Sequence variants of a minibinder against a Chloroflexus oxidoreductase

The target is a deazaflavin-dependent oxidoreductase of the nitroreductase family, from Chloroflexus. The site combines helices rich in hydrophobic residues and arginines with neighboring strands and loops. All structures and binding outcomes here come from computation, not experiment.

Target sequence: MRMFRRVRLLIARLSATRFGAWFVRTCIQPLDRLLLWLTGGRIGVVSLFYPTLILITTGARSGTQRRTPLIFLPDGNRIVLVASNFGRDRHPGWYYNLRANPQAQVNIYGHLFECRAREVSGIEYLELWERAVRYYPGFAVYAGRSGRTIPIVVLELNTPI

Starting binder, 91 residues: PGLFSGLSKKEKEEALKIVKALLPIAIKLMKKKQKFINSYGSKKEFLDYVNRKDRADNYGEPNPEDEKDNKLNLKLAAVLFIIVVAAQAAA

Each mutant is made from the running best and compared with it, beginning with the starting binder. Mutated positions always belong to the binder.

The first mutant combines D to E at position 54 with L to I at position 76, and predicted affinity is about the same. In helix 2, D54 rests on target P74. The longer glutamate keeps that contact, reaches target P51 and forms a salt bridge with target R8, but binder N58 loses its hydrogen bond to that arginine, so the changes may cancel. In helix 3, both L76 and I76 meet target L48.

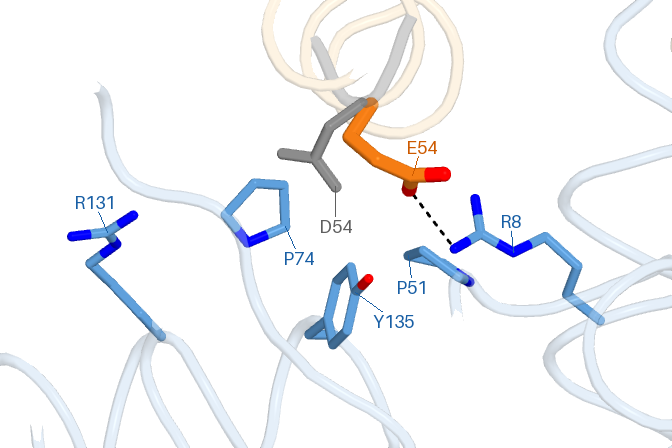
D to E at position 54, with the old side chain gray, the new one orange and target R8, P51, P74, R131 and Y135 blue. The close-ups each come from a single predicted structure, whose polar contacts are dashed; only those that persist from model to model count as bonds in the text.

P to M at position 1 has a neutral predicted effect. The proline lies against target W22, whereas methionine finds no lasting partner, and binder L3 also leaves target F19. These contacts of the N-terminal loop seem to matter little.

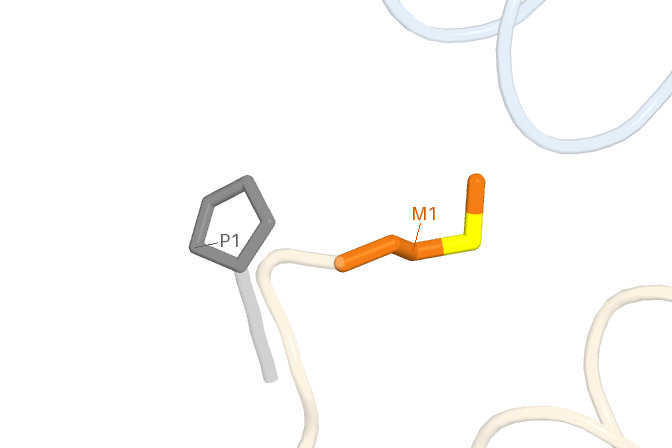
P to M at position 1, with the old binder overlaid on the new pose and no target residue near enough to draw.

V to N at position 50 with D to E at position 57 is strongly disfavored by the calculation. Both are in helix 2, where V50 sits against target F72 and P74, and D57 grazes target F4, R5 and R8. The mutant cannot be placed reliably on the target. Burying a polar amide at a hydrophobic contact is a plausible cost, but neither mutation is tested alone.

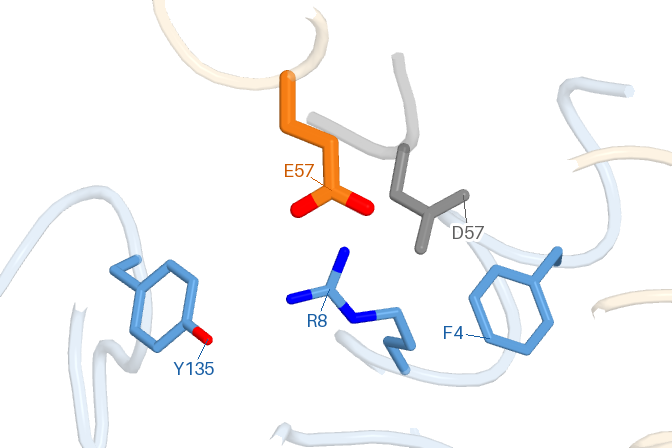
D to E at position 57, overlaid on the earlier pose, with target F4, R8 and Y135.

With L to P at position 47, predicted affinity is much lower. The leucine contacts target F113 and L157, and the mutant has no dependable binding pose. Proline lacks the backbone NH needed for helical hydrogen bonding, so it probably distorts helix 2 as well as removing a hydrophobic contact.

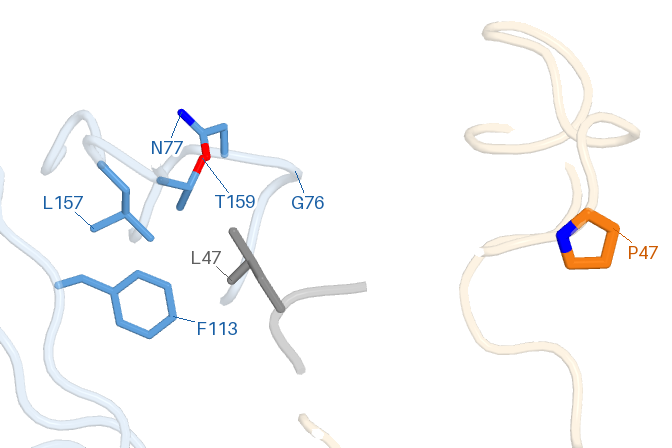
L to P at position 47, overlaid on the earlier pose, with target G76, N77, F113, L157 and T159.

L to W at position 3 leaves predicted affinity essentially unchanged. Leucine touches target F19 and W22, while tryptophan keeps only F19. A larger ring in this loop apparently adds nothing.

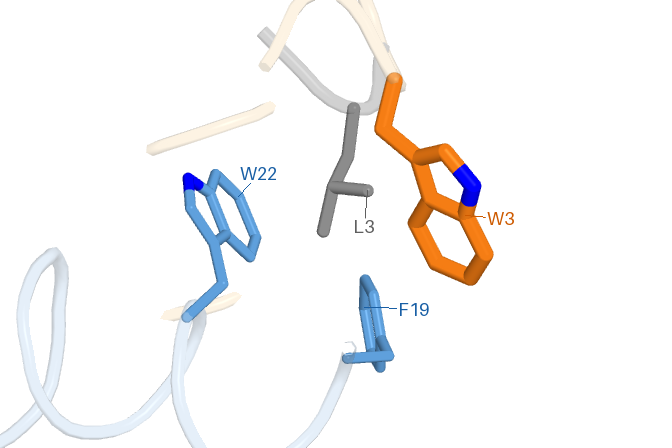
L to W at position 3, with target F19 and W22.

The predicted effect of L to D at position 3 together with N to D at position 58 is negative. Beforehand, L3 lies on target F19 and W22, and N58 in helix 2 hydrogen bonds to target R8 and touches target Y135. Aspartate might look suited to a nearby arginine, but no trustworthy pose emerges to show such a pairing, and the loss cannot be assigned to either mutation.

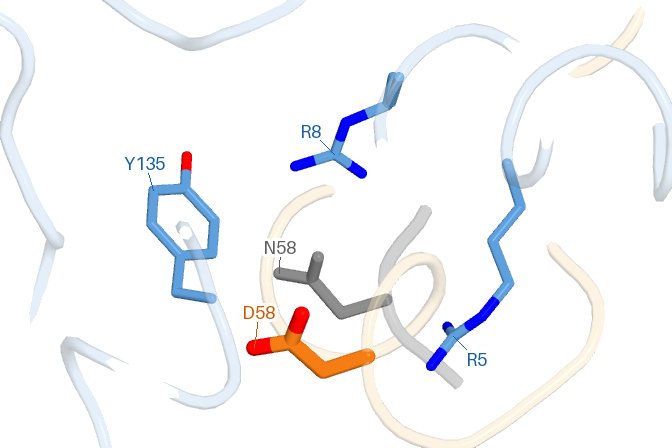
N to D at position 58, with target R5, R8 and Y135.

N to W at position 58 is neither favored nor disfavored by the calculation. The hydrogen bond to target R8 gives way to packing against target R8, L9 and Y135, and binder D54 gains a hydrogen bond to that tyrosine. This looks like an even trade.

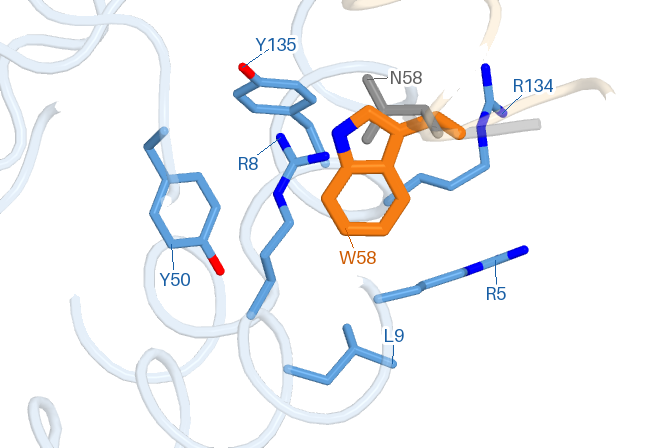
N to W at position 58, with target R5, R8, L9, Y50, R134 and Y135.

L to P at position 80 has a large negative predicted effect. L80 only skims target L31, L35, V45 and L48, yet the mutant has no reliable pose. With so little direct contact to lose, disruption of helix 3 is the likelier cause.

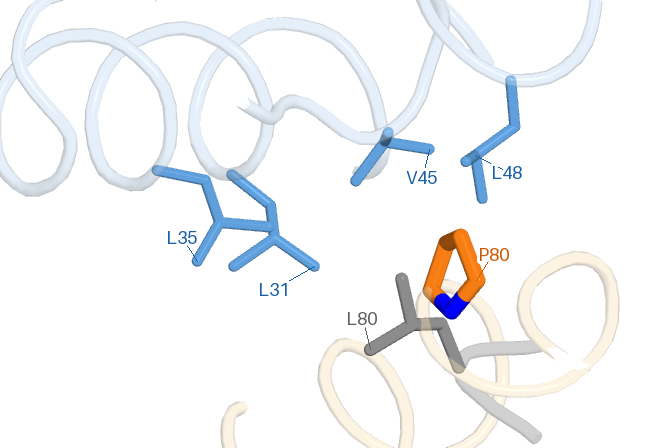
L to P at position 80, with target L31, L35, V45 and L48.

For L to F at position 3 plus N to E at position 70, predicted affinity is far lower. L3 contacts target F19 and W22, and N70 in helix 3 lies against target F4. The mutant's placement is too uncertain to read new contacts. Since position 3 tolerates tryptophan, a charge beside target F4 is the more natural suspect, though the pair does not prove it.

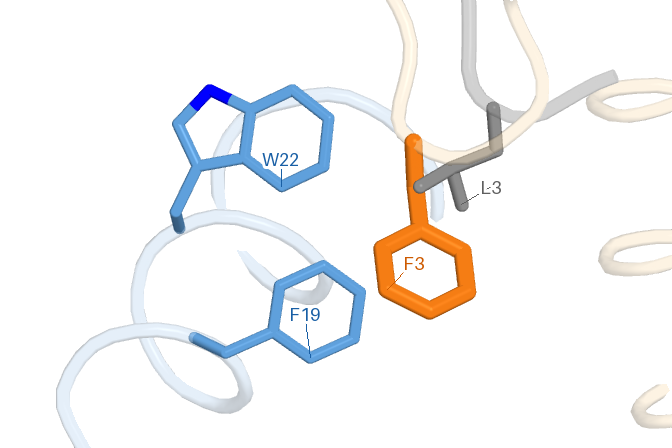
L to F at position 3, with target F19 and W22.

A to G at position 77 is favored by the calculation, and this mutant becomes the running best. Alanine presses on target F49, while glycine only brushes target L48 and F49. Further along helix 3, binder L80 gains contact with target L35 and binder V84 with target L31, although binder L47 loses target F113 and binder L74 loses target F49. Glycine usually costs helix stability, but removing the methyl group may let this helix settle better against the target.

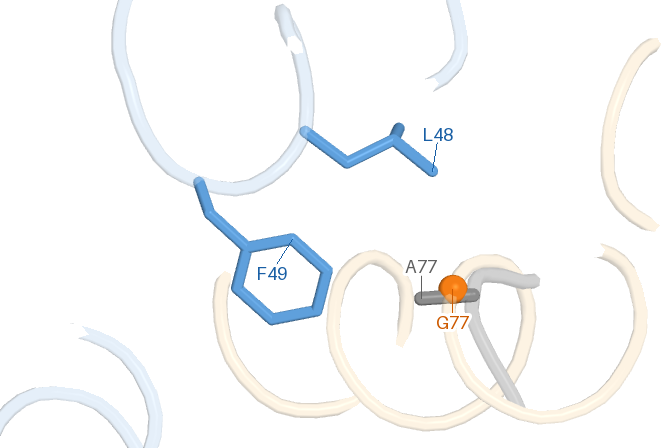
A to G at position 77, with target L48 and F49.

K to E at position 43 with V to A at position 85 gives much lower predicted affinity. K43 in helix 2 hydrogen bonds to the backbone of target L112 and lies along target F113, while V85 in helix 3 lightly touches target F23. No convincing pose remains. Glutamate cannot replace lysine as a hydrogen bond donor, which could explain the loss, but the alanine may contribute too.

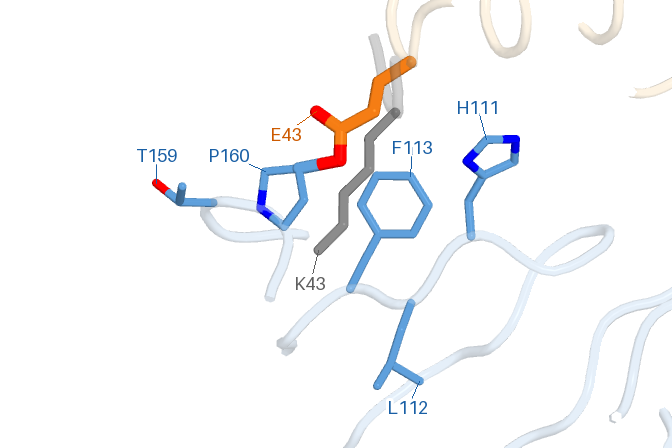
K to E at position 43, with target H111, L112, F113, T159 and P160.

The predicted effect of N to S at position 51 is negligible. Asparagine in helix 2 hydrogen bonds to the backbone of target G76, and the shorter serine touches target P74 instead. Other contacts shift, including a new hydrogen bond from binder D54 to target Y135, which may compensate. The running best keeps N51.

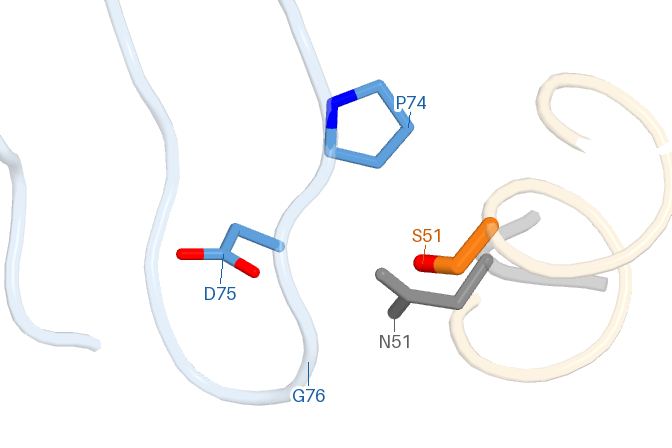
N to S at position 51, with target P74, D75 and G76.

L to I at position 76, now made alone, is disfavored by the calculation. Either side chain contacts target L48, so the local contact does not explain the result. Elsewhere, the losses include binder L80 on target L35 and binder Y59 on target R134. The same mutation was neutral alongside E54 and with A77 still present, so its effect may depend on the surrounding sequence.

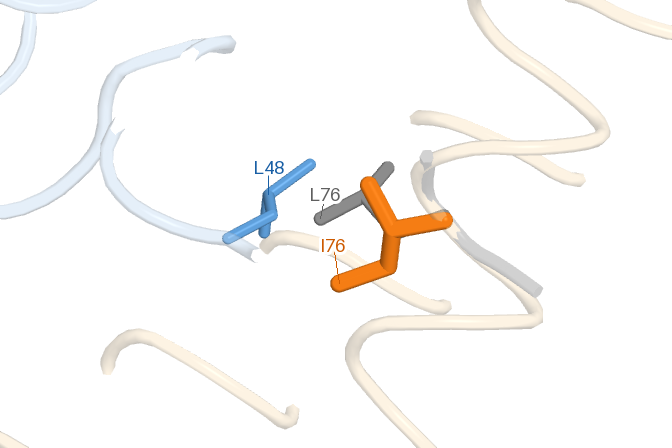
L to I at position 76, with target L48.

With Q to I at position 34 and I to L at position 37, predicted affinity is higher, and both join G77 in the running best. In helix 1, Q34 touches only target R42, whereas isoleucine also reaches target T39 and I43. L37 retains the contacts with target R42 and Y109 and adds a hydrogen bond from its backbone to target H111. Broader nonpolar packing and the new bond could each help, and their contributions cannot be separated.

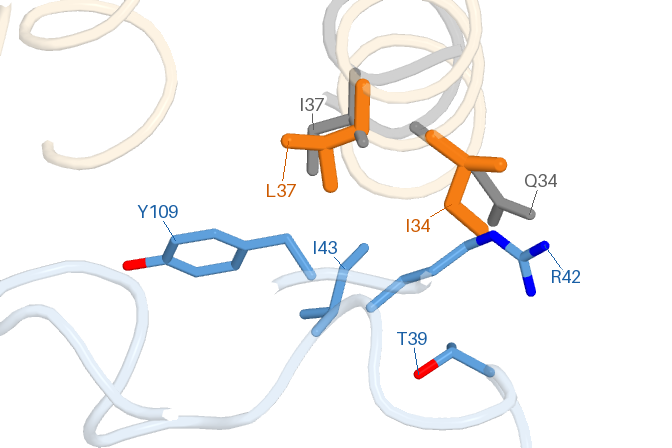
Q to I at position 34 and I to L at position 37, with target T39, R42, I43 and Y109.

Y to F at position 40 with V to T at position 84 makes little difference to predicted affinity, and neither is kept. The loop residue Y40 has no consistent partner, and phenylalanine just reaches target H111. Threonine, close to valine in shape, preserves the helix 3 contact with target C27.

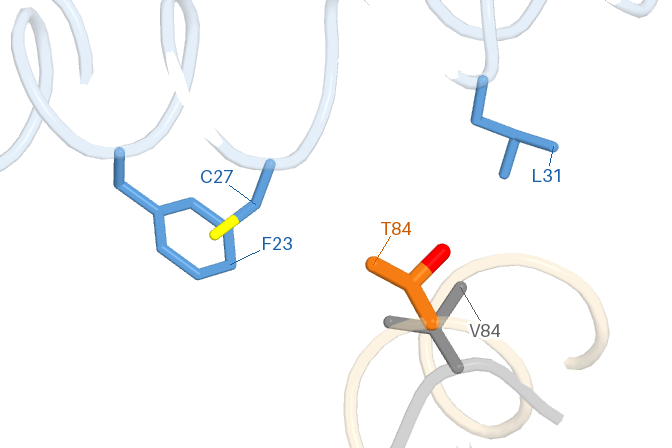
V to T at position 84, with target F23, C27 and L31.

L to G at position 76 is heavily disfavored by the calculation. Leucine sits against target L48, which glycine can hardly reach. Lost hydrophobic packing and a more flexible helix are both likely costs. Glycine thus has opposite predicted effects at adjacent positions, 76 and 77.

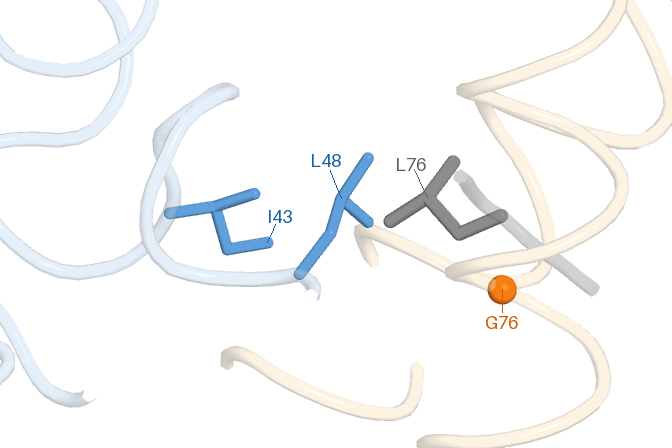
L to G at position 76, with target I43 and L48.

After L to A at position 3, predicted affinity stays level. Leucine touches target F19 in the running best, and alanine has no stable contact, again suggesting that this loop contributes little. L3 stays.

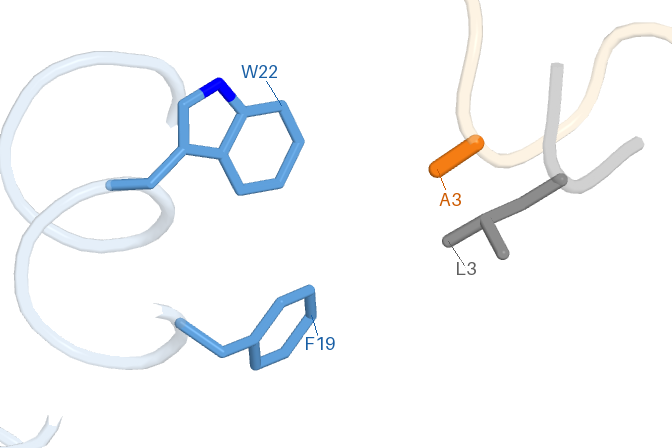
L to A at position 3, with target F19 and W22.

D to A at position 66 has a positive predicted effect and is carried forward. The aspartate in helix 3 has no persistent target contact, and alanine merely grazes target M1, so the contacts do not explain the gain. Alanine's greater helix propensity or the removal of a charge might be responsible.

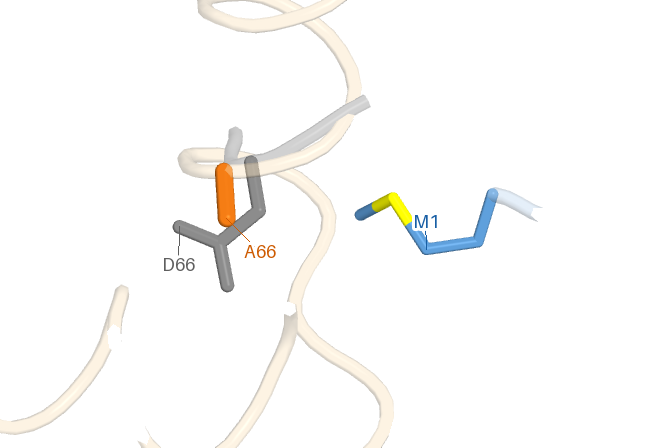
D to A at position 66, with target M1.

The best design overall carries Q to I at position 34, I to L at position 37, D to A at position 66 and A to G at position 77. Its predicted affinity is much higher than that of the starting binder, and its interface is modelled with confidence.

Final sequence: PGLFSGLSKKEKEEALKIVKALLPIAIKLMKKKIKFLNSYGSKKEFLDYVNRKDRADNYGEPNPEAEKDNKLNLKLGAVLFIIVVAAQAAA

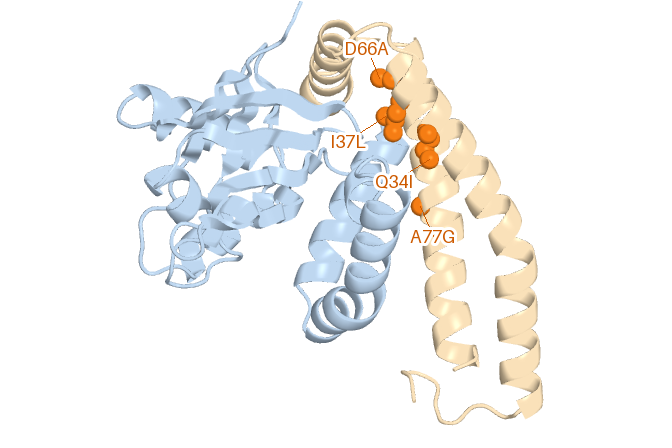
The whole final complex, with the target pale blue, the binder pale orange and side chains that differ from the start as orange spheres.

The predictions favor a binder that lays mostly hydrophobic faces of three helices on this target. In helix 1, they prefer the aliphatic pair I34 and L37 against target T39, R42, I43 and Y109. In helix 2, they favor keeping nonpolar L47 and V50 on the target's strands, and K43 as a donor to the backbone of target L112, though the evidence for 43 and 50 comes from double mutants. In helix 3, they favor alanine at 66, leucine at 76 against target L48, and glycine at 77, with binder L80, F81 and V84 covering target F23, C27 and L31.

Binder positions 1, 3, 40, 51, 58 and 84 each accept at least one substitution with no predicted gain or loss. The calculations argue against proline within the contacting helices and against glycine, or isoleucine on its own, at 76. Less certainly, because these mutations come paired with others, they also disfavor a polar residue at 50 and new negative charges at 43, 58 and 70, even though the site is rich in arginine.